# Reading a nanobody interface on nicotinamidase

A histidine on a strand of the nicotinamidase from Saccharomycetales meets this nanobody in several ways at once: its backbone pairs with the binder's CDR3 loop, a tryptophan rests against it, and a threonine hydrogen-bonds to it. All structures and binding effects here are computed, and none has been tested experimentally.

Target sequence: MTKKALVVVDLQEDFLEPTGSLKIKRSKEIISQIIDILHEKTFDLYIATLDWHPANHTSFASQHGVEPFTELEFHHPETGEAKKQFVWPDHCIQNTHGSRLAPSFAEAFDKLPTNKKSIIKKGYLQDREYYSCFQDTWGIHHTEIEGLLKDNQIKEVTFVGLAYDYCVLNSAIDCAHQKFKTFVVKSLCRSVSEENDERTTTMYKKNGVTVVDSILEVL

Starting nanobody: EVQLLESGGGEVQPGGSLRLSCAASGFAVSERAMSWYRQAPGKQREWVSTIGPDSPPYYAESVKGRFTISRDNAKNTLYLQMSSLRAEDTAVYYCAAVASHKIGNVWITPVGKAYWGQGTLVTVKP

Co-folded model of the target and the binder:
Amino acid sequence: MTKKALVVVDLQEDFLEPTGSLKIKRSKEIISQIIDILHEKTFDLYIATLDWHPANHTSFASQHGVEPFTELEFHHPETGEAKKQFVWPDHCIQNTHGSRLAPSFAEAFDKLPTNKKSIIKKGYLQDREYYSCFQDTWGIHHTEIEGLLKDNQIKEVTFVGLAYDYCVLNSAIDCAHQKFKTFVVKSLCRSVSEENDERTTTMYKKNGVTVVDSILEVL
Amino acid sequence: EVQLLESGGGEVQPGGSLRLSCAASGFAVSERAMSWYRQAPGKQREWVSTIGPDSPPYYAESVKGRFTISRDNAKNTLYLQMSSLRAEDTAVYYCAAVASHKIGNVWITPVGKAYWGQGTLVTVKP
Repeated sequence: MTKKALVVVDLQEDFLEPTGSLKIKRSKEIISQIIDILHEKTFDLYIATLDWHPANHTSFASQHGVEPFTELEFHHPETGEAKKQFVWPDHCIQNTHGSRLAPSFAEAFDKLPTNKKSIIKKGYLQDREYYSCFQDTWGIHHTEIEGLLKDNQIKEVTFVGLAYDYCVLNSAIDCAHQKFKTFVVKSLCRSVSEENDERTTTMYKKNGVTVVDSILEVL
Repeated sequence: EVQLLESGGGEVQPGGSLRLSCAASGFAVSERAMSWYRQAPGKQREWVSTIGPDSPPYYAESVKGRFTISRDNAKNTLYLQMSSLRAEDTAVYYCAAVASHKIGNVWITPVGKAYWGQGTLVTVKP
């Protein structure tokens, strides 16, 4: 019997309209549908990920003296390899309102059996960006999610949440690279830059991630 | 305003030595990665050496053991001490600075921005 996990990526107040500091267009639309999936209880493991930043995190434009949404070059701490990364408004600062899961989702998630759920925090090291819930952008620091999936004998992983073109994308790609059969339900994701969704979907497919339109395609 | 002014170029015999200077204004040389580049006639600009804010200097293979990059923070000046000069070292030498800062162990730089001096000519006689 194939064991399946659902990963709900970064469904947090700072990513939600109308007041989130890094709010994503139409982000509230996916909440009730994701809650319905939790109520059906068709997955063997449920994971919610959290961006969980210290107040001085390197992803914040405020830490670099530039405007939000500026692209900077970040250099690998060991090799000097450069990557371009955007810096953002301050968001999901640890133990603030902005870092909380959406209330209705948090309530539904809390009702799940303790042995079938887990919360995975990411982005808590000051100098490390974590788009992926698996690892930092350099692949140096890893979260506990891979071990959690393996300990639960998970073979198939489905991603939903925020954002289709950042945290969901990077998480799903890393998941597929770890040899899990990996799905993303596009209708249950929202993008920072939805005008690029065709390119983003191509990136999923090139990296072994199956993009589907409905949760029914993965049950 | 960031400005870089190179000096110290000139003509020298093979095996000779020269010391290039790069006077900086508008920033502290201690705060940036500072580099030397050179461009021989008809060739592309090539990297010579870099010294980081907190890192030891490093060099292109063609100049290792012959060239030494250094800086004097009090004079806000970058240097290139060149010795055992060869004809192939003939070029215009450029000083470059890239704004940088560090968070934890990660260096961060602006995308596509470097400041260049006007260059100083070094000619090694045949």

Numbering runs sequentially along each chain and follows no antibody scheme. The histidine is target H75, and its binder partners are W107 and T109. Each mutant is compared with the parent, the best design so far, and its swaps are dropped unless it becomes the new parent.

## CDR3 along the target strand

The first mutant, V106H+I108S, changes the residues flanking W107. V106 lies against target F74, P77 and D127, and I108 against target H64, L72 and F74. The pair is predicted to bind far worse. No reliable binding pose emerges, plausibly because polar side chains replace the hydrophobic cover around F74, though either swap could be responsible.

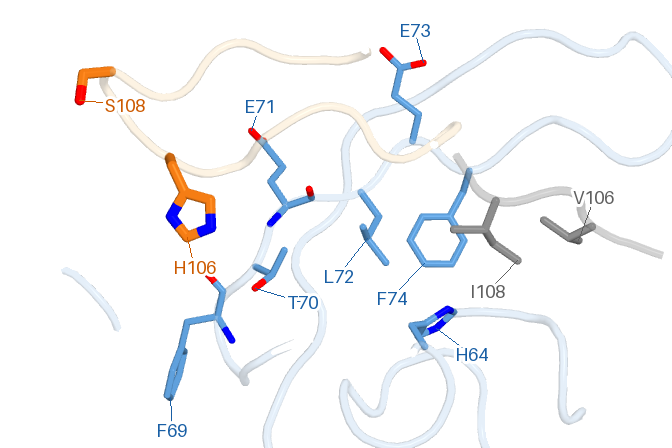
V106H+I108S is overlaid on the parent's pose near target H64, L72 and F74, with old side chains gray, new ones orange and target residues blue. The close-ups each come from a single predicted structure, whose polar contacts are dashed; only those that persist from model to model count as bonds in the text.

S100A removes a hydroxyl from a CDR3 residue that has no consistent target contact. This mutant is a better predicted binder and becomes the parent. A100 makes no steady contact either, and binder T109 loses a hydrogen bond to target E73 while keeping its backbone pairing. The contacts do not explain the gain.

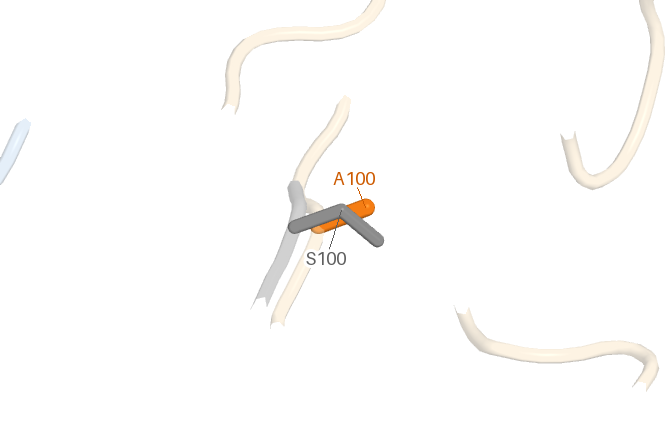
S100A is shown, with no target residue near enough to draw.

G104I+I108F enlarges both G104, which grazes target Q126 and D127, and I108, beside target H64, L72 and F74. Predicted binding is far worse, with no dependable pose. Both new residues are hydrophobic, so bulk or the loss of glycine's flexibility may be the trouble.

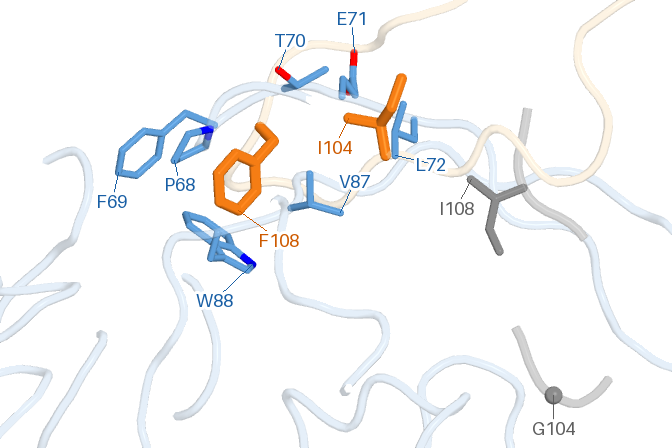
G104I+I108F is laid onto the parent's pose near target F69, L72 and W88.

V106I adds a carbon to the valine touching target F74, P77 and D127. Predicted binding is essentially unchanged, and the parent keeps valine. Isoleucine meets the same partners, suggesting room for a slightly larger branched hydrophobic residue but no reward for it.

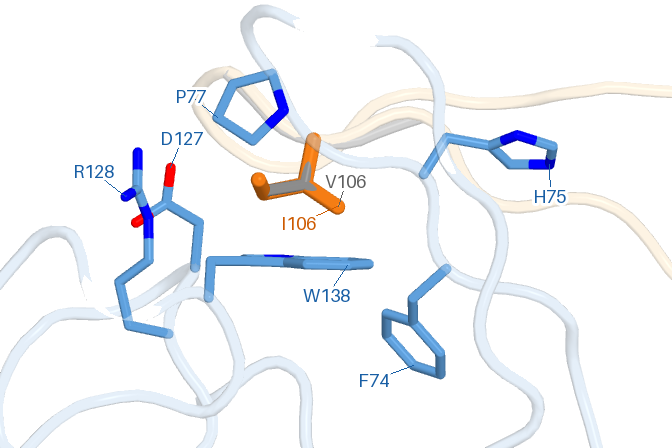
V106I is shown with target F74, P77 and D127.

In G104M+N105L, the glycine skimming target Q126 and D127 changes along with N105, which has a backbone hydrogen bond with D127. The result is a far poorer predicted binder that cannot be placed reliably. Glycine and asparagine both suit tight turns, so replacing them may distort the loop.

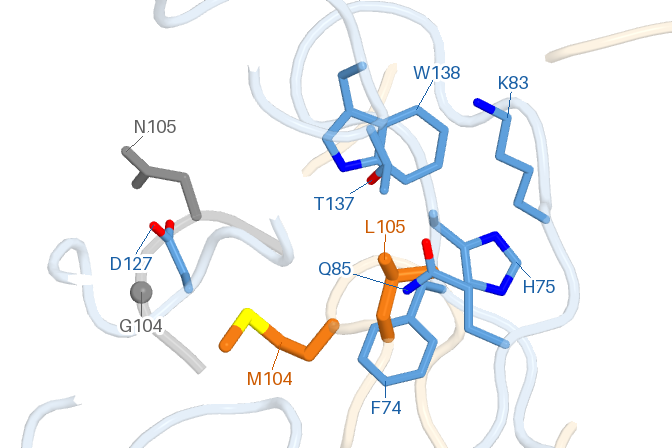
G104M+N105L is overlaid on the parent's pose near target F74, D127 and W138.

## CDR2 and CDR3 against the target's loops

Y58Q+I103R alters binder Y58 in CDR2, which contacts target E81, and I103 in CDR3, which sits against target T58, Q126 and D127. It is predicted to bind far worse and has no trustworthy pose. Arginine might seem a good partner for D127, but a long charged chain may fit badly where compact isoleucine sits. Losing the tyrosine could also contribute.

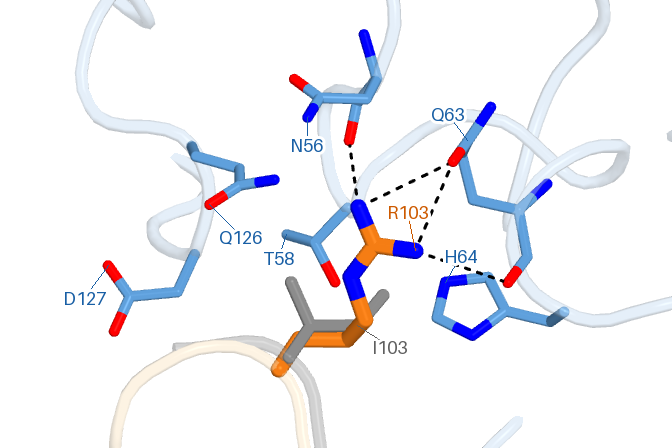
The I103R swap is shown among target T58, H64, Q126 and D127.

N105M+I108T replaces the asparagine bonded to target D127 and the isoleucine against target H64, L72 and F74. This is a far poorer predicted binder, with no settled placement. Threonine keeps isoleucine's branching but is smaller and more polar, so weaker packing is a likely cost, perhaps alongside a disturbed turn.

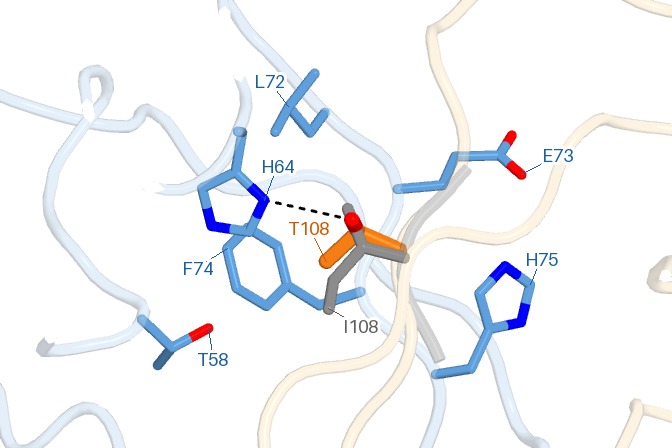
The I108T swap is shown beside target H64, L72 and F74.

P56R changes a CDR2 proline that only brushes target E78. Predicted binding stays about level, so proline remains. The arginine hydrogen-bonds to the backbone of target P77, but the cost of ordering and desolvating a flexible side chain may cancel that benefit.

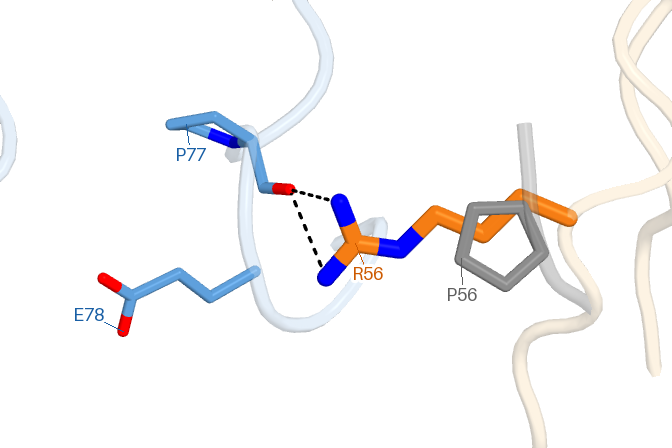
P56R is shown near target P77 and E78, with the parent laid onto the mutant's pose.

V106Q+V111R exchanges two CDR3 valines, V106 against target F74, P77 and D127, and V111 against target E71, L72 and K84. The mutant is predicted to bind far worse, and its pose is uncertain. Both swaps give up compact hydrophobic surface, and although arginine could pair with E71, it might also be repelled by K84.

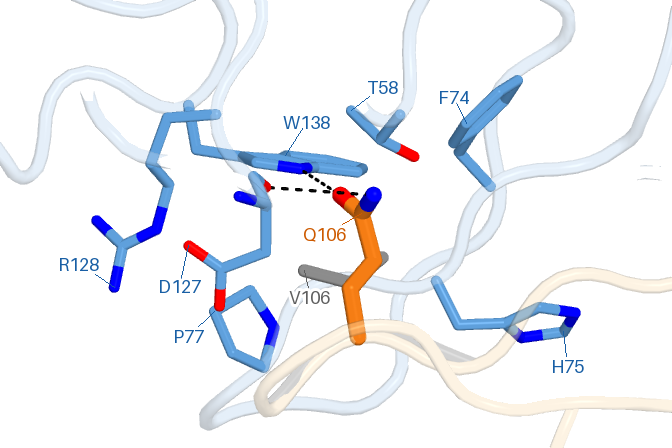
The V106Q swap is shown with target F74, P77 and D127.

Y58R+I103Y returns to the binder tyrosine beside target E81 and the isoleucine on target T58, Q126 and D127. It proves a far poorer predicted binder, lacking a reliable pose. Tyrosine, like arginine, may be too large for position 103, but both mutants also remove binder Y58, so the two effects cannot be separated.

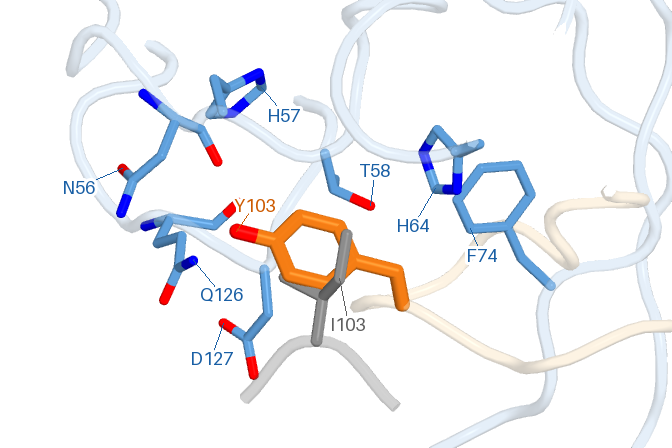
The I103Y swap is overlaid on the parent's pose near target T58, H64, Q126 and D127.

S55G+P56T alters neighbors in CDR2: S55 has no lasting target contact, and P56 lightly touches target E78. Predicted binding hardly moves, and the parent stands. Neither new residue engages the target steadily, which suggests a tolerant edge of the interface.

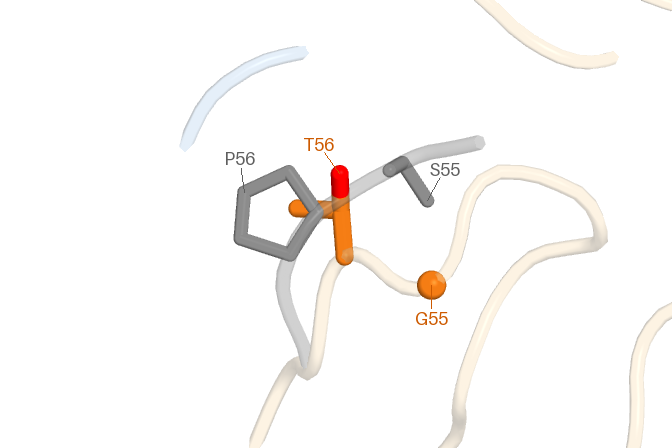
S55G+P56T is shown with the parent laid onto the mutant's pose and no target residue close enough to draw.

## The CDR3 turn and the F74 patch

G104A adds just a methyl group to the glycine that grazes target Q126 and D127. The mutant is predicted to bind worse, even though alanine now rests against D127. Together with the isoleucine and methionine mutants, this suggests that the turn needs glycine's small size or backbone freedom more than an added contact.

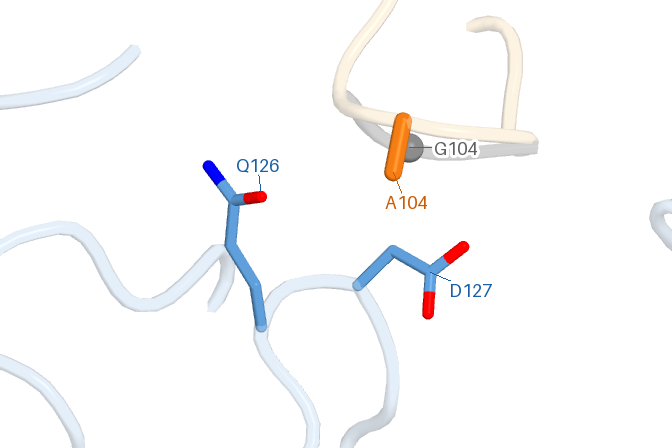
G104A is shown beside target Q126 and D127.

I108K puts lysine where isoleucine meets target H64, L72 and F74. This swap alone makes a far poorer predicted binder, with no credible pose. Burying a charge against leucine and phenylalanine is probably costly. The earlier paired swaps to serine, threonine and phenylalanine are consistent with a patch that prefers a mid-sized aliphatic residue.

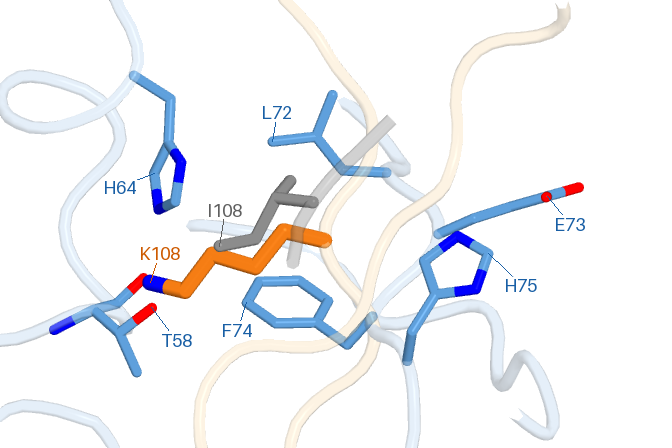
I108K is overlaid on the parent's pose near target H64, L72 and F74.

## Around the target's histidines

G52F+P57T changes CDR2 at G52, which has no steady partner, and P57, which just reaches target T79. The mutant is predicted to bind far better and becomes the parent, retaining S100A. F52 now lies against target H75, while T57 makes no consistent contact. Elsewhere, binder framework residue W47 gains contact with target E81, and binder I103 with target H64. An aromatic ring filling space beside H75 is the likeliest explanation, but neither swap is tried alone, and removing the proline may help CDR2 settle.

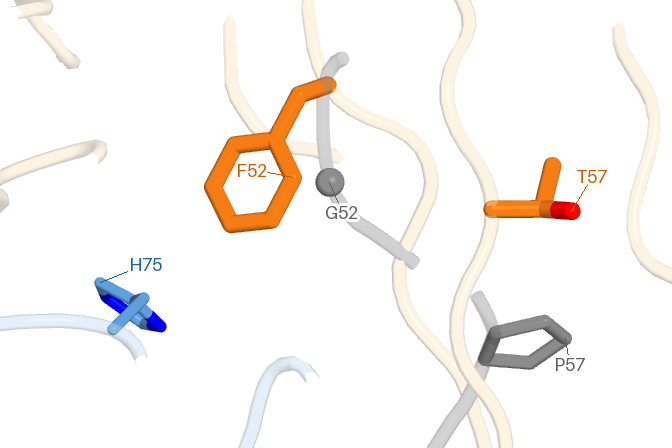
G52F+P57T is shown with target H75.

W107T shrinks the CDR3 tryptophan that leans on target H75 and pairs with its backbone. Predicted binding is far worse. Threonine keeps both kinds of contact, and binder I103 picks up target Q63, but binder W47 loses target G80 and E81. The broad indole ring probably offers packing that threonine cannot match and may help seat the rest of the nanobody.

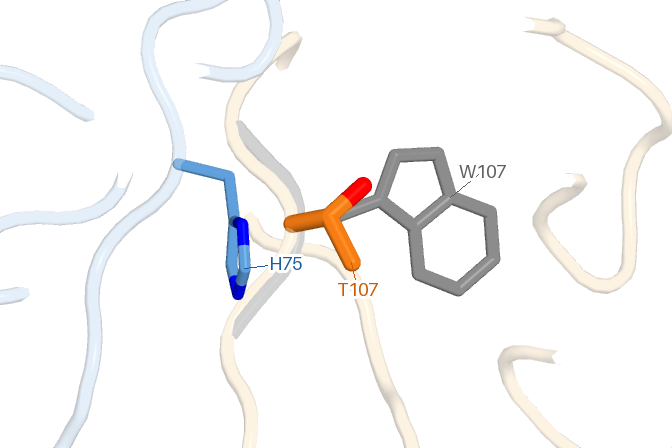
W107T is shown next to target H75.

H101Q+I108N replaces binder H101, which both touches and hydrogen-bonds to target H64, and I108, against target H64, L72 and F74. The mutant is a poorer predicted binder. Q101 bonds instead to the backbone of target Q63, while N108 hydrogen-bonds to H64 and still touches F74 but loses L72. The new polar contacts apparently fail to repay the lost packing, though each swap's share is unknown.

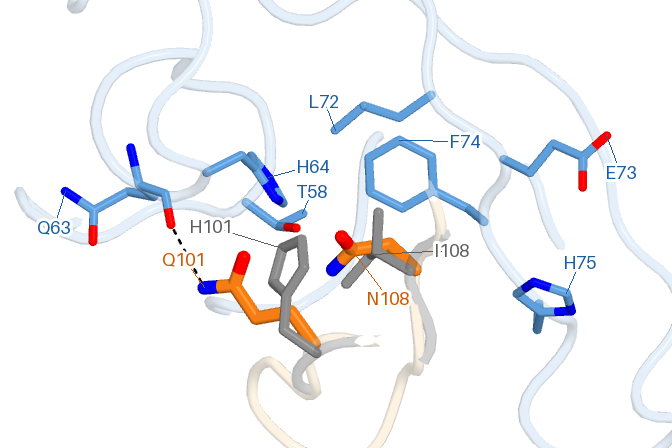
H101Q+I108N is shown with target Q63, H64, L72 and F74.

## The whole interface

The best design overall carries G52F+P57T+S100A and is predicted to bind far better than the start.

Its sequence: EVQLLESGGGEVQPGGSLRLSCAASGFAVSERAMSWYRQAPGKQREWVSTIFPDSPTYYAESVKGRFTISRDNAKNTLYLQMSSLRAEDTAVYYCAAVAAHKIGNVWITPVGKAYWGQGTLVTVKP

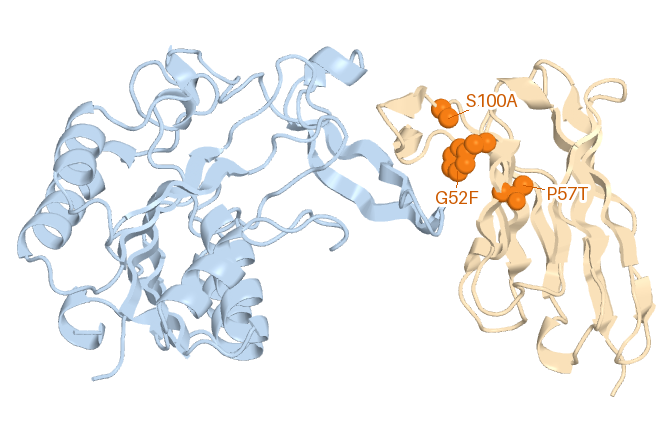
The final complex shows the target in pale blue and the binder in pale orange, with the side chains from G52F+P57T+S100A as orange spheres.

The predictions favor a CDR3 that pairs its backbone with target E73 and H75 through T109 and W107, with tryptophan's large ring retained. Around target F74 they favor branched aliphatic side chains: isoleucine at binder position 108, and valine or isoleucine at 106. Glycine is preferred at 104. Binder H101, I103, N105 and V111 also look worth keeping, as does Y58, which in the final model lies along target E78 to G80 and hydrogen-bonds to the backbone of P77. The evidence for these five positions comes only from paired swaps.

The predicted gains come from alanine at binder position 100 and from phenylalanine at 52, beside target H75, together with threonine at 57. Binder positions 55 and 56 appear tolerant. The models argue against putting charged or polar residues in CDR3's hydrophobic contacts, adding bulk at its turn, or trading close packing for a new hydrogen bond.